# Mutating a nanobody against an HNH domain-containing protein

The target is an HNH domain-containing protein from Methanocorpusculum.

Target sequence: MVFTEDVVKNAFDRVNGYCQVCGKKLVYANRGSVQGRGGWDARHIKPVIEGGKDEVRNCMIVCMGCFDKPAPVRSENPPPARPEGLHFGERRK

Starting nanobody, numbered sequentially along the chain: QLQLVESGGGLVQPGGSLRLSCEASGFILSNLTGGWYRQAPGKQRELVAFITRTDFTNYADSVKGRFTISRDNAKNTVYLQMNSLRPEDTAIYYCAAFRIIGGSVRAYWGKGTPVTVSS

Here is the predicted structure of the unmutated complex.
């Protein structure tokens, strides 16, 4: 089961073309592109094997760079990704 | 046990304000995307706002300029400040948190907090 083009377009517009993991600006035409600027793909929030549907509400928009990150080690301060420096520069509380 | 607990919902008049809170326990929110979704009667759940682990924020068009999402990492909490509330904002508001593991999404959901905007 895969998202239809209409569902993906709607989900992309709902997030204003920004990555839901890091906020990177995306280019709609570069879906699935690892080489193009603003490459991205769609993912099911609830996996299909667990009954997730091909619907806008179950569609997460993620830049290709955020798929390449390893899963966080059990640490309170994971290695920096592409951060917004100001908020990562605040004191740990 | 891993959970998200929403609070701050209630009854408010049009033009009023509410602040929703979502506290995580059993995991660290600062490394995840936090979000607020809502489901109005007879409608599907929709994304309202999200805040990334880098504190980038984004909003549904219907709430831009009125709602503000924020995070307090010391309290492991995500907030939604809702100003200039309208009857169409009436919904159950759900807190969510997301991460990517092995190319797949892992999602955590709260049970929801009801918000009613009515005169």
């Amino acid at each position: 089961m895969v998202f239809t083009e209409d569902v993906v377009k709607n989900a992309f517009d709902r997030v204003n073309g920004y990555c839901q993991v890091c906020g990177k600006k995306l280019v709609y035409a570069n879906r699935g592109s690892v080489q193009g600027r603003g490459g991205w793909d769609a993912r099911h929030i609830k996996p299909v094997i667990e009954g997730g549907k091909d619907e806008v509400r179950n569609c997460m928009i993620v830049c290709m760079g955020c798929f390449d990150k390893p899963a966080p080690v059990r640490s309170e301060n994971p290695p920096p990704a592409r951060p917004e420096g100001l908020h990562f520069g605040e004191r740990r509380k | 046990q891993l959970q998200l607990v929403e609070s701050g919902g209630g009854l408010v008049q049009p033009g009023g304000s509410l602040r929703l809170s979502c506290e995580a326990s059993g995991f660290i929110l600062s490394n995840l995307t936090g979000g607020w979704y809502r489901q109005a009667p007879g409608k599907q759940r929709e994304l309202v706002a999200f805040i990334t682990r880098t504190d980038f924020t984004n909003y549904a068009d219907s709430v831009k300029g009125r709602f503000t999402i924020s995070r307090d990492n010391a309290k492991n909490t995500v907030y939604l400040q809702m100003n200039s509330l309208r009857p169409e904002d009436t919904a159950i508001y759900y807190c969510a948190a997301f991460r990517i593991i092995g190319g797949s999404v892992r999602a955590y959901w709260g049970k929801g907090t009801p918000v009613t905007v009515s005169s």

All structures here, and all judgments of whether binding rises, falls or holds, are computed rather than measured.

## 1. R53Y

According to the structural model, R53Y increases binding over the starting nanobody, our first reference. In CDR2, R53 only grazes target V21 and C66. With tyrosine, the nanobody shifts and the ring settles against target V21, C22, A71 and P72. This largely nonpolar patch probably suits an aromatic ring better than a flexible, charged side chain. The mutant becomes the reference.

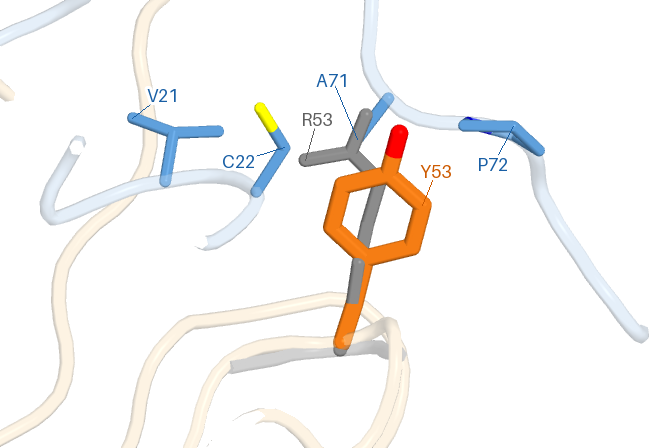
R53Y with the old binder laid onto the new pose, showing the old side chain in gray, the new in orange, and target V21, C22, A71 and P72 in blue. The close-ups each come from a single predicted structure, whose polar contacts are dashed; the text goes by what most predictions agree on, which may be fewer bonds.

## 2. I28A

For I28A, the predicted effect on binding is about neutral. The CDR1 isoleucine merely brushes target S75 and P78, and alanine brushes N77, so there seems little to lose here. The pose moves, separating binder Y53 from target A71 and binder V105 from target H44 at no evident cost. The reference is unchanged.

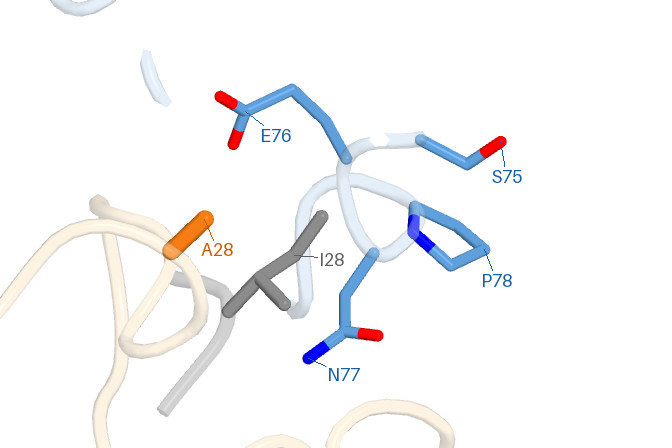
I28A beside target S75, E76, N77 and P78.

## 3. T33M

If the binder takes on T33M, its engagement with the target is expected to be impaired. T33 in CDR1 rests against target Q20 and hydrogen-bonds to its backbone. Methionine reaches both Q20 and V21 but gives up that bond, and the added contact apparently fails to compensate. The pose also shifts. We keep T33.

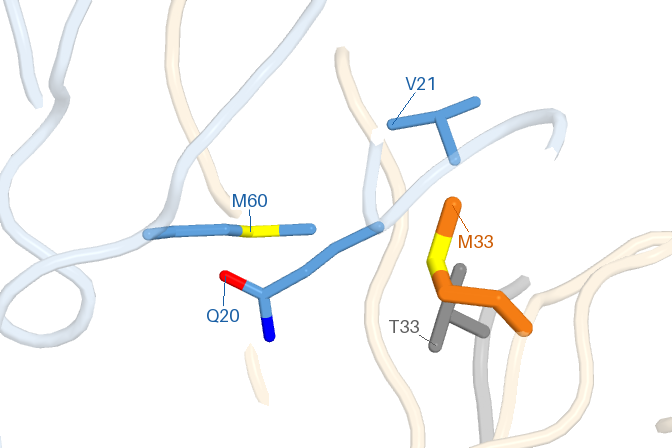
T33M with target Q20, V21 and M60.

## 4. F98L

Taken on its own, F98L appears to favor binding in the model. Both side chains at this CDR3 position lie against target I45 and M60, so the contacts alone do not explain the gain. The pose adjusts, and the smaller leucine may simply fit this hydrophobic surface more comfortably. The reference now carries R53Y+F98L.

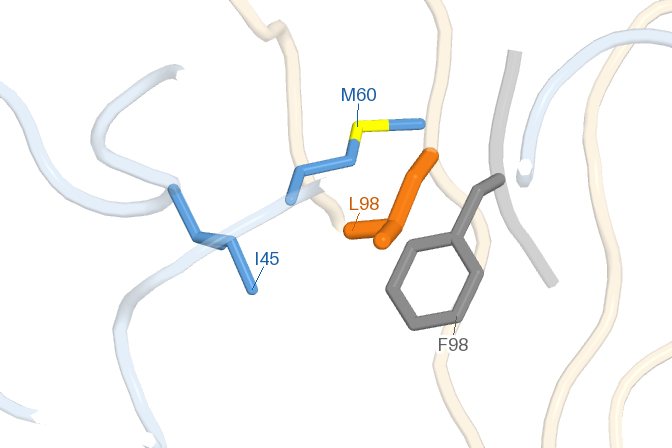
F98L with target I45 and M60.

## 5. F56I

The model indicates that F56I sharply decreases binding. F56 in CDR2 covers target Y18 and G23, whereas isoleucine retains only G23. In the shifted pose, binder T54 also loses its close fit against target C22, although binder Q44 and N58 gain contact with target R57 and V15, respectively. Hydrophobicity alone seems insufficient where a ring can reach an aromatic partner. F56 stays.

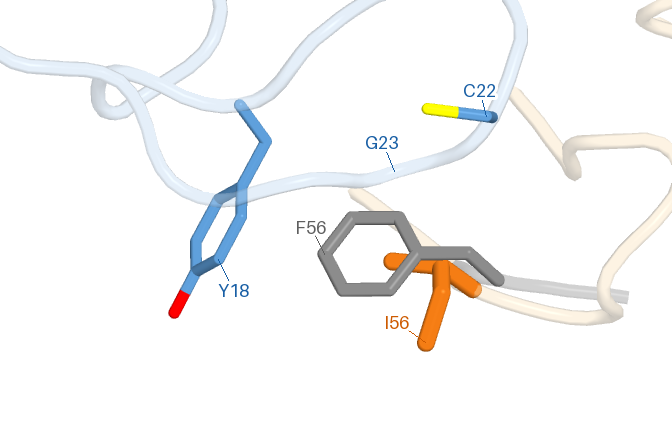
F56I near target Y18, C22 and G23.

## 6. N31I+N58Y

The computed effect of N31I+N58Y is strongly unfavorable for binding. In the reference, N31 in CDR1 contacts target V73 and R74 and hydrogen-bonds to the R74 backbone. N58 in CDR2 bonds to target N16 and the backbone of V15. The mutant cannot be placed reliably on the target, so its contacts are unknown. Losing the asparagines' bonds is a plausible cause, but neither mutation can be singled out, and neither is kept.

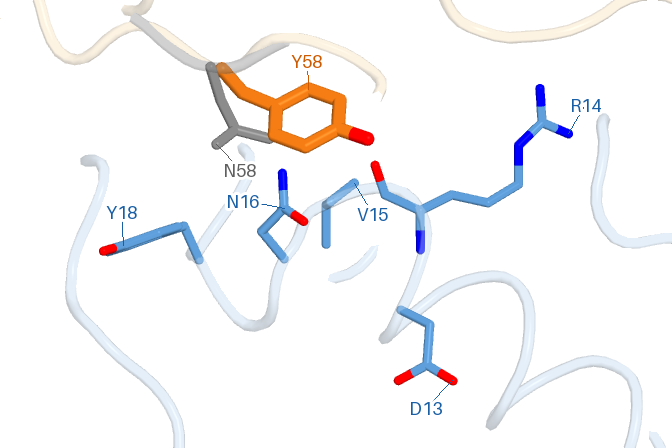
N58Y, with the mutant laid onto the earlier pose, near target R14, V15, N16 and Y18.

## 7. T54W

With T54W, engagement is predicted to be severely impaired. The small CDR2 threonine sits against target C22 and hydrogen-bonds to its backbone. Tryptophan does neither, only skimming target P79 in an altered pose. The site probably has no room for so large a ring. The reference retains T54.

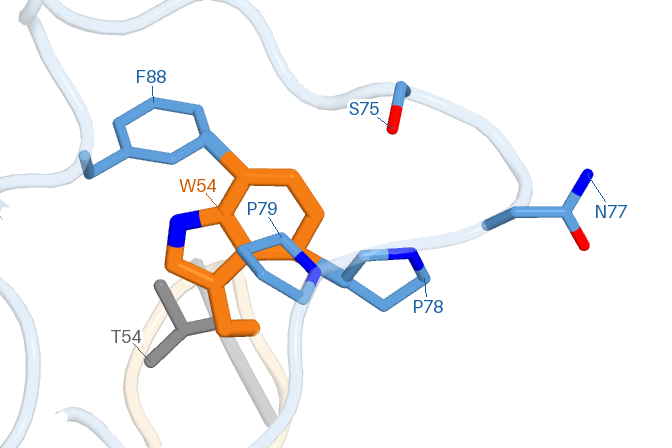
T54W, with the old binder laid onto the new pose, near target S75, N77, P78 and P79.

## 8. Y53L+L98F

Taken together, Y53L+L98F appears to disfavor modelled binding greatly. Binder Y53 lies against target V21, C22 and P72, while leucine scarcely reaches V21. F98 meets the same target residues as L98. As the pose moves, binder I100 gains target V21 and binder T54 loses its packing with C22. The pair removes the ring at 53 and reverses an earlier gain at 98, so both may contribute. Neither is adopted.

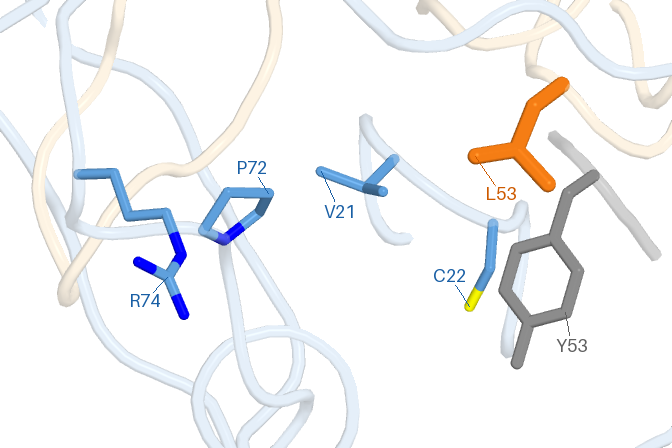
Y53L with target V21, C22, P72 and R74.

## 9. L32Y+I100L

According to the model, L32Y+I100L increases binding. Position 32 in CDR1 has no consistent target contact with either side chain. In CDR3, I100 touches target V62 and F67, while L100 keeps only F67, and binder V105 loses target H44. These contacts do not account for the improvement. Either mutation might help shape its loop, but their effects cannot be separated. Both join the reference.

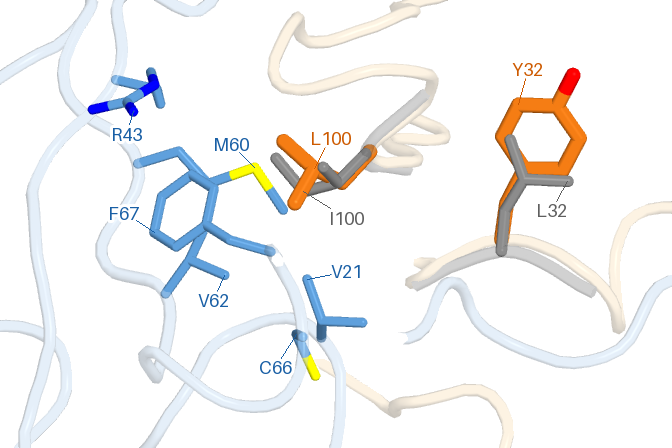
L32Y+I100L with target V21, R43, M60, V62, C66 and F67.

## 10. F50M+N58Y

For F50M+N58Y, the prediction is highly unfavorable for binding. Both mutations lie in CDR2. F50 spans target V15 and Q20, but methionine holds only Q20. Y58 leans on target R14 and V15 and bonds to the R14 backbone, replacing the asparagine's bonds to V15 and N16. The backbone of binder Y59 also loses its bond to target N16. The new bond seems a poor exchange for that network, though F50M may share the blame. The reference stands.

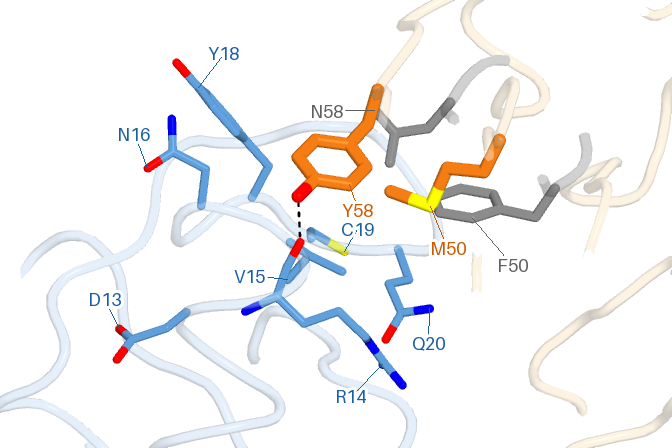
F50M+N58Y with target R14, V15, N16, Y18 and Q20.

## 11. L100K

If the binder takes on L100K, its engagement is expected to suffer badly. L100 rests on target F67, and the lysine mutant yields no trustworthy arrangement of the complex. A likely reason is the cost of placing a charge against a hydrophobic patch, with the positive target R43 nearby. We keep L100.

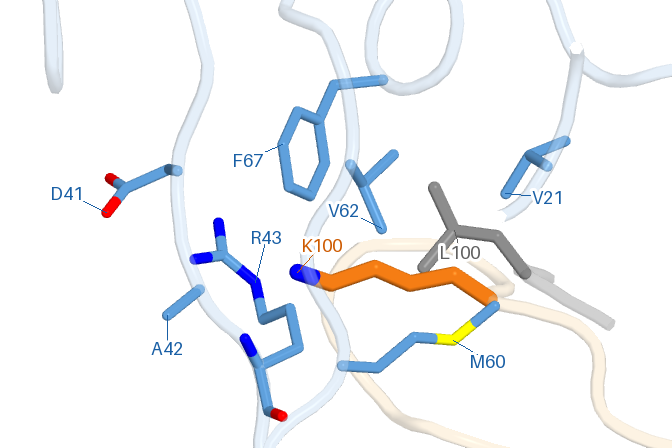
L100K, with the mutant laid onto the earlier pose, near target V21, R43, M60, V62 and F67.

## 12. S30R+Y53R

As a pair, S30R+Y53R appears to disfavor binding in the model. S30 in CDR1 lightly touches target R74, N77 and P78, and arginine brings a positive charge close to that of R74. R53 gives up the tyrosine's broad contact and just grazes target V21. The pose shifts, costing contacts at binder N31 and T54 and a backbone bond from framework N73 to target N77. Repulsion and lost packing could both matter, and neither mutation is kept.

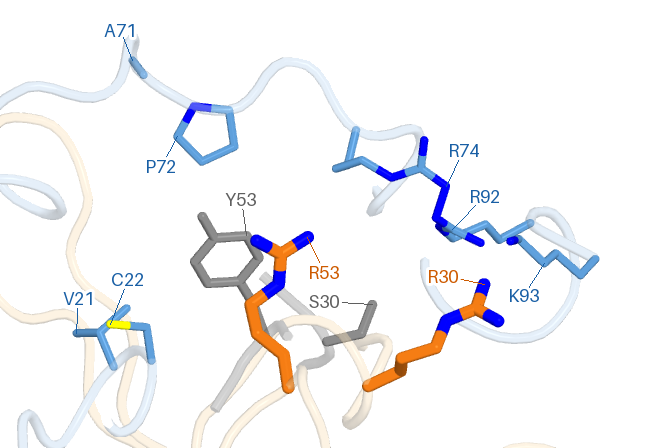
S30R+Y53R with target V21, C22, A71, P72 and R74.

## 13. I28R+T33Q

The structural model shows a large decrease in binding for I28R+T33Q. In the current reference, I28 lies against target S75 and E76, whereas arginine makes only glancing contact with E76 and P79. Q33 still meets target Q20 but, like M33, lacks the backbone hydrogen bond. Binder N31 and T54 also lose packing as the pose moves. The missing bond is a reasonable suspect, though I28R may add to the loss. Both mutations are dropped.

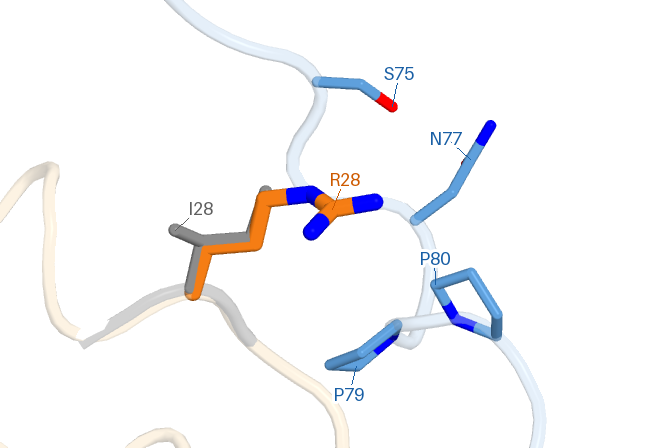
I28R, with the old binder laid onto the new pose, near target S75, N77, P79 and P80.

## 14. Y53R

The predicted effect of Y53R alone is unfavorable for binding. Arginine touches target A71 and bonds to the P72 backbone, but leaves V21 and C22, which tyrosine also covers. In the changed pose, binder T54 loses both its bond and its packing with target C22, and binder N73 loses its bond to target N77. Tyrosine thus seems to support contacts beyond its own, and its removal could suffice to explain mutant 12. Y53 stays.

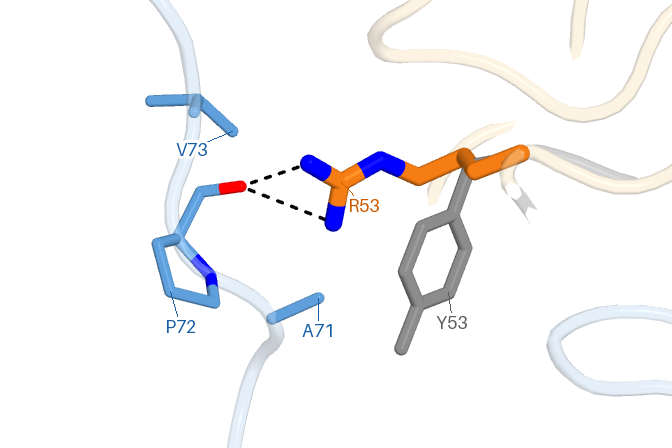
Y53R, with the old binder laid onto the new pose, beside target A71, P72 and V73.

## 15. L98F

With L98F, engagement is predicted to weaken. Leucine contacts target I45 and M60, whereas phenylalanine here reaches only M60. Binder R45 is no longer close to the like-charged target R57, but any relief appears insufficient. The result agrees with mutant 4, and the reference keeps L98.

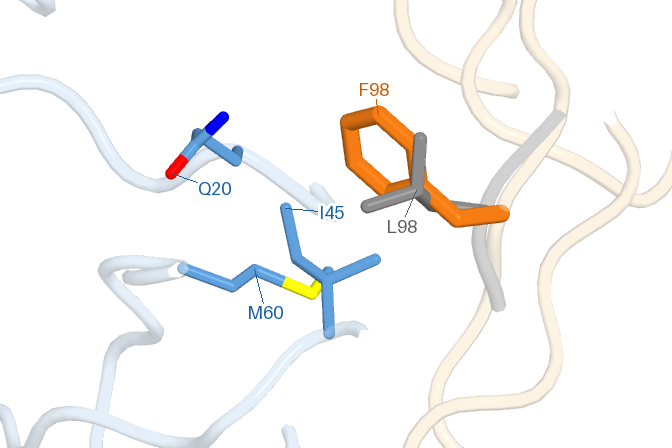
L98F with target Q20, I45 and M60.

## 16. L100I+A107L

In combination, L100I+A107L appears to disfavor computed binding. In CDR3, I100 trades target F67 for V21, R43, M60 and V62, and L107 presses on target I45, which alanine hardly reaches. Binder R99 gains a bond to the target A71 backbone, and binder V105 meets target R43. However, binder L98 loses I45 and binder T33 loses its packing with target Q20. L107 may be displacing L98, though neither mutation is isolated here. The reference is unchanged.

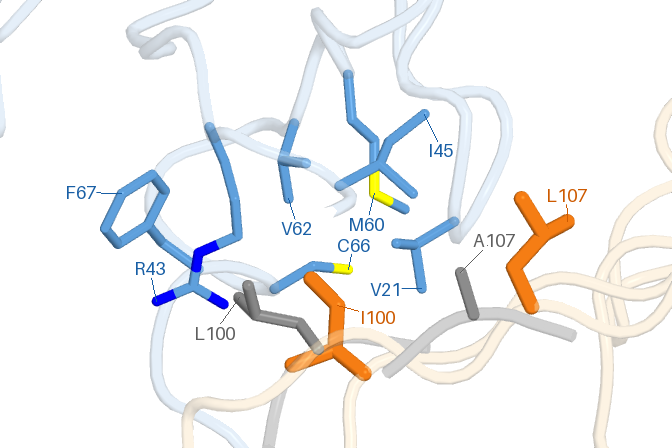
L100I+A107L with target V21, R43, I45, M60, V62 and F67.

## 17. L100V

According to the model, L100V leaves binding essentially unaffected. Valine keeps leucine's contact with target F67 and adds V21, M60 and V62. The patch seems to accept either aliphatic side chain, and touching more residues need not improve a design. L100 remains in the reference.

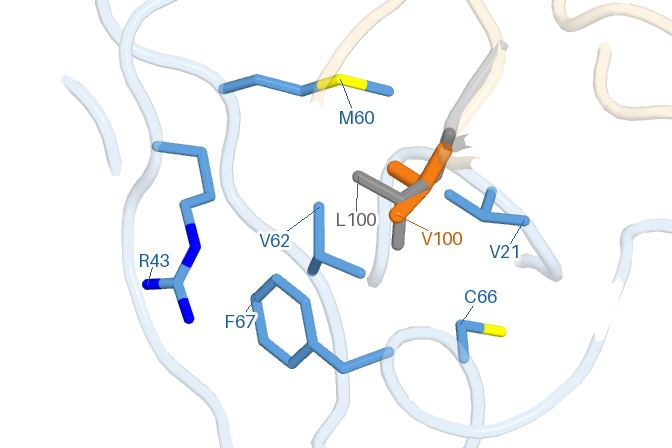
L100V with target V21, M60, V62 and F67.

## 18. I28A+Y53F

For I28A+Y53F, the computed effect on binding is unfavorable. A28 gives up target S75 and E76 for a faint touch on P78. F53 keeps the tyrosine's partners and adds a bond from its own backbone to target R74, but binder N31 and T54 lose packing with target V73 and C22, respectively. I28A is neutral in mutant 2, yet I28 has less contact to lose there, so we cannot pin this result on Y53F. Neither is kept.

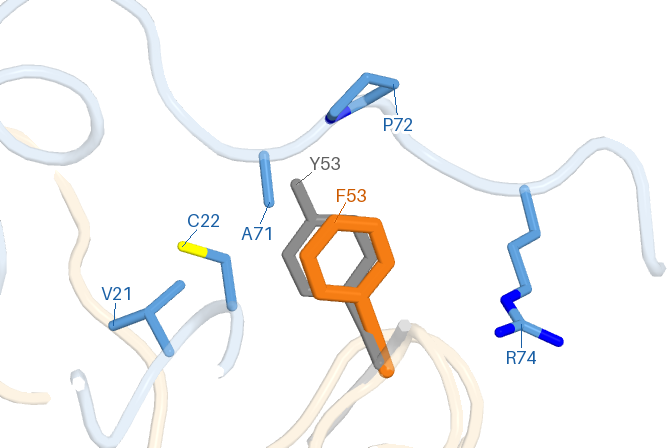
Y53F, with the old binder laid onto the new pose, beside target V21, C22, A71, P72 and R74.

## The resulting design

The best design is mutant 9, which carries L32Y+R53Y+F98L+I100L and is predicted to bind far better than the starting nanobody.

Its sequence: QLQLVESGGGLVQPGGSLRLSCEASGFILSNYTGGWYRQAPGKQRELVAFITYTDFTNYADSVKGRFTISRDNAKNTVYLQMNSLRPEDTAIYYCAALRLIGGSVRAYWGKGTPVTVSS

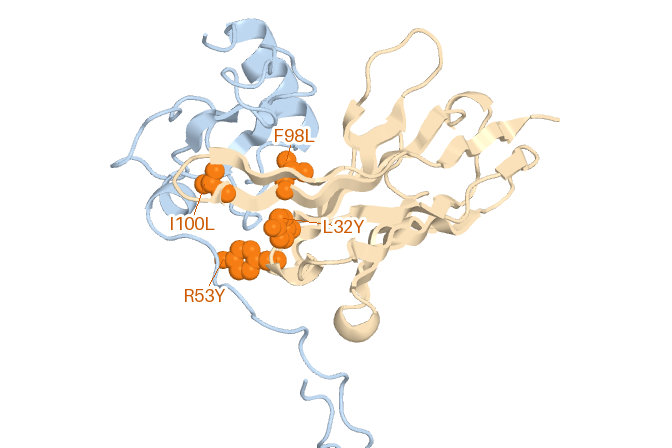
The whole final complex, with the target in pale blue, the binder in pale orange and the side chains that differ from the start as orange spheres.

## What this target wants from a binder

The predictions favor aromatic side chains in CDR2. Binder Y53 covers target V21, C22, A71 and P72, and binder F56 reaches target Y18 and G23. Binder F50 spans target V15 and Q20, although its contribution is not tested alone.

Around those rings, they favor small polar residues that hydrogen-bond to the target backbone: binder T33 to Q20, T54 to C22, N58 to V15 and N31 to R74. Single mutations support the threonines, while the evidence for the asparagines comes from pairs.

In CDR3, the preference is for modest aliphatic side chains. Leucine outperforms phenylalanine at binder position 98, against target I45 and M60, and either leucine or valine serves at 100, against target F67. Binder Y32 accompanies L100 in the best design but has no clear interface role.

The predictions argue against positive charge at binder positions 53 and 100, great bulk at 54, loss of the ring at 56, and longer side chains that sacrifice the hydrogen bond at 33. They favor preserving the fit of rings and backbone bonds over simply adding contacts.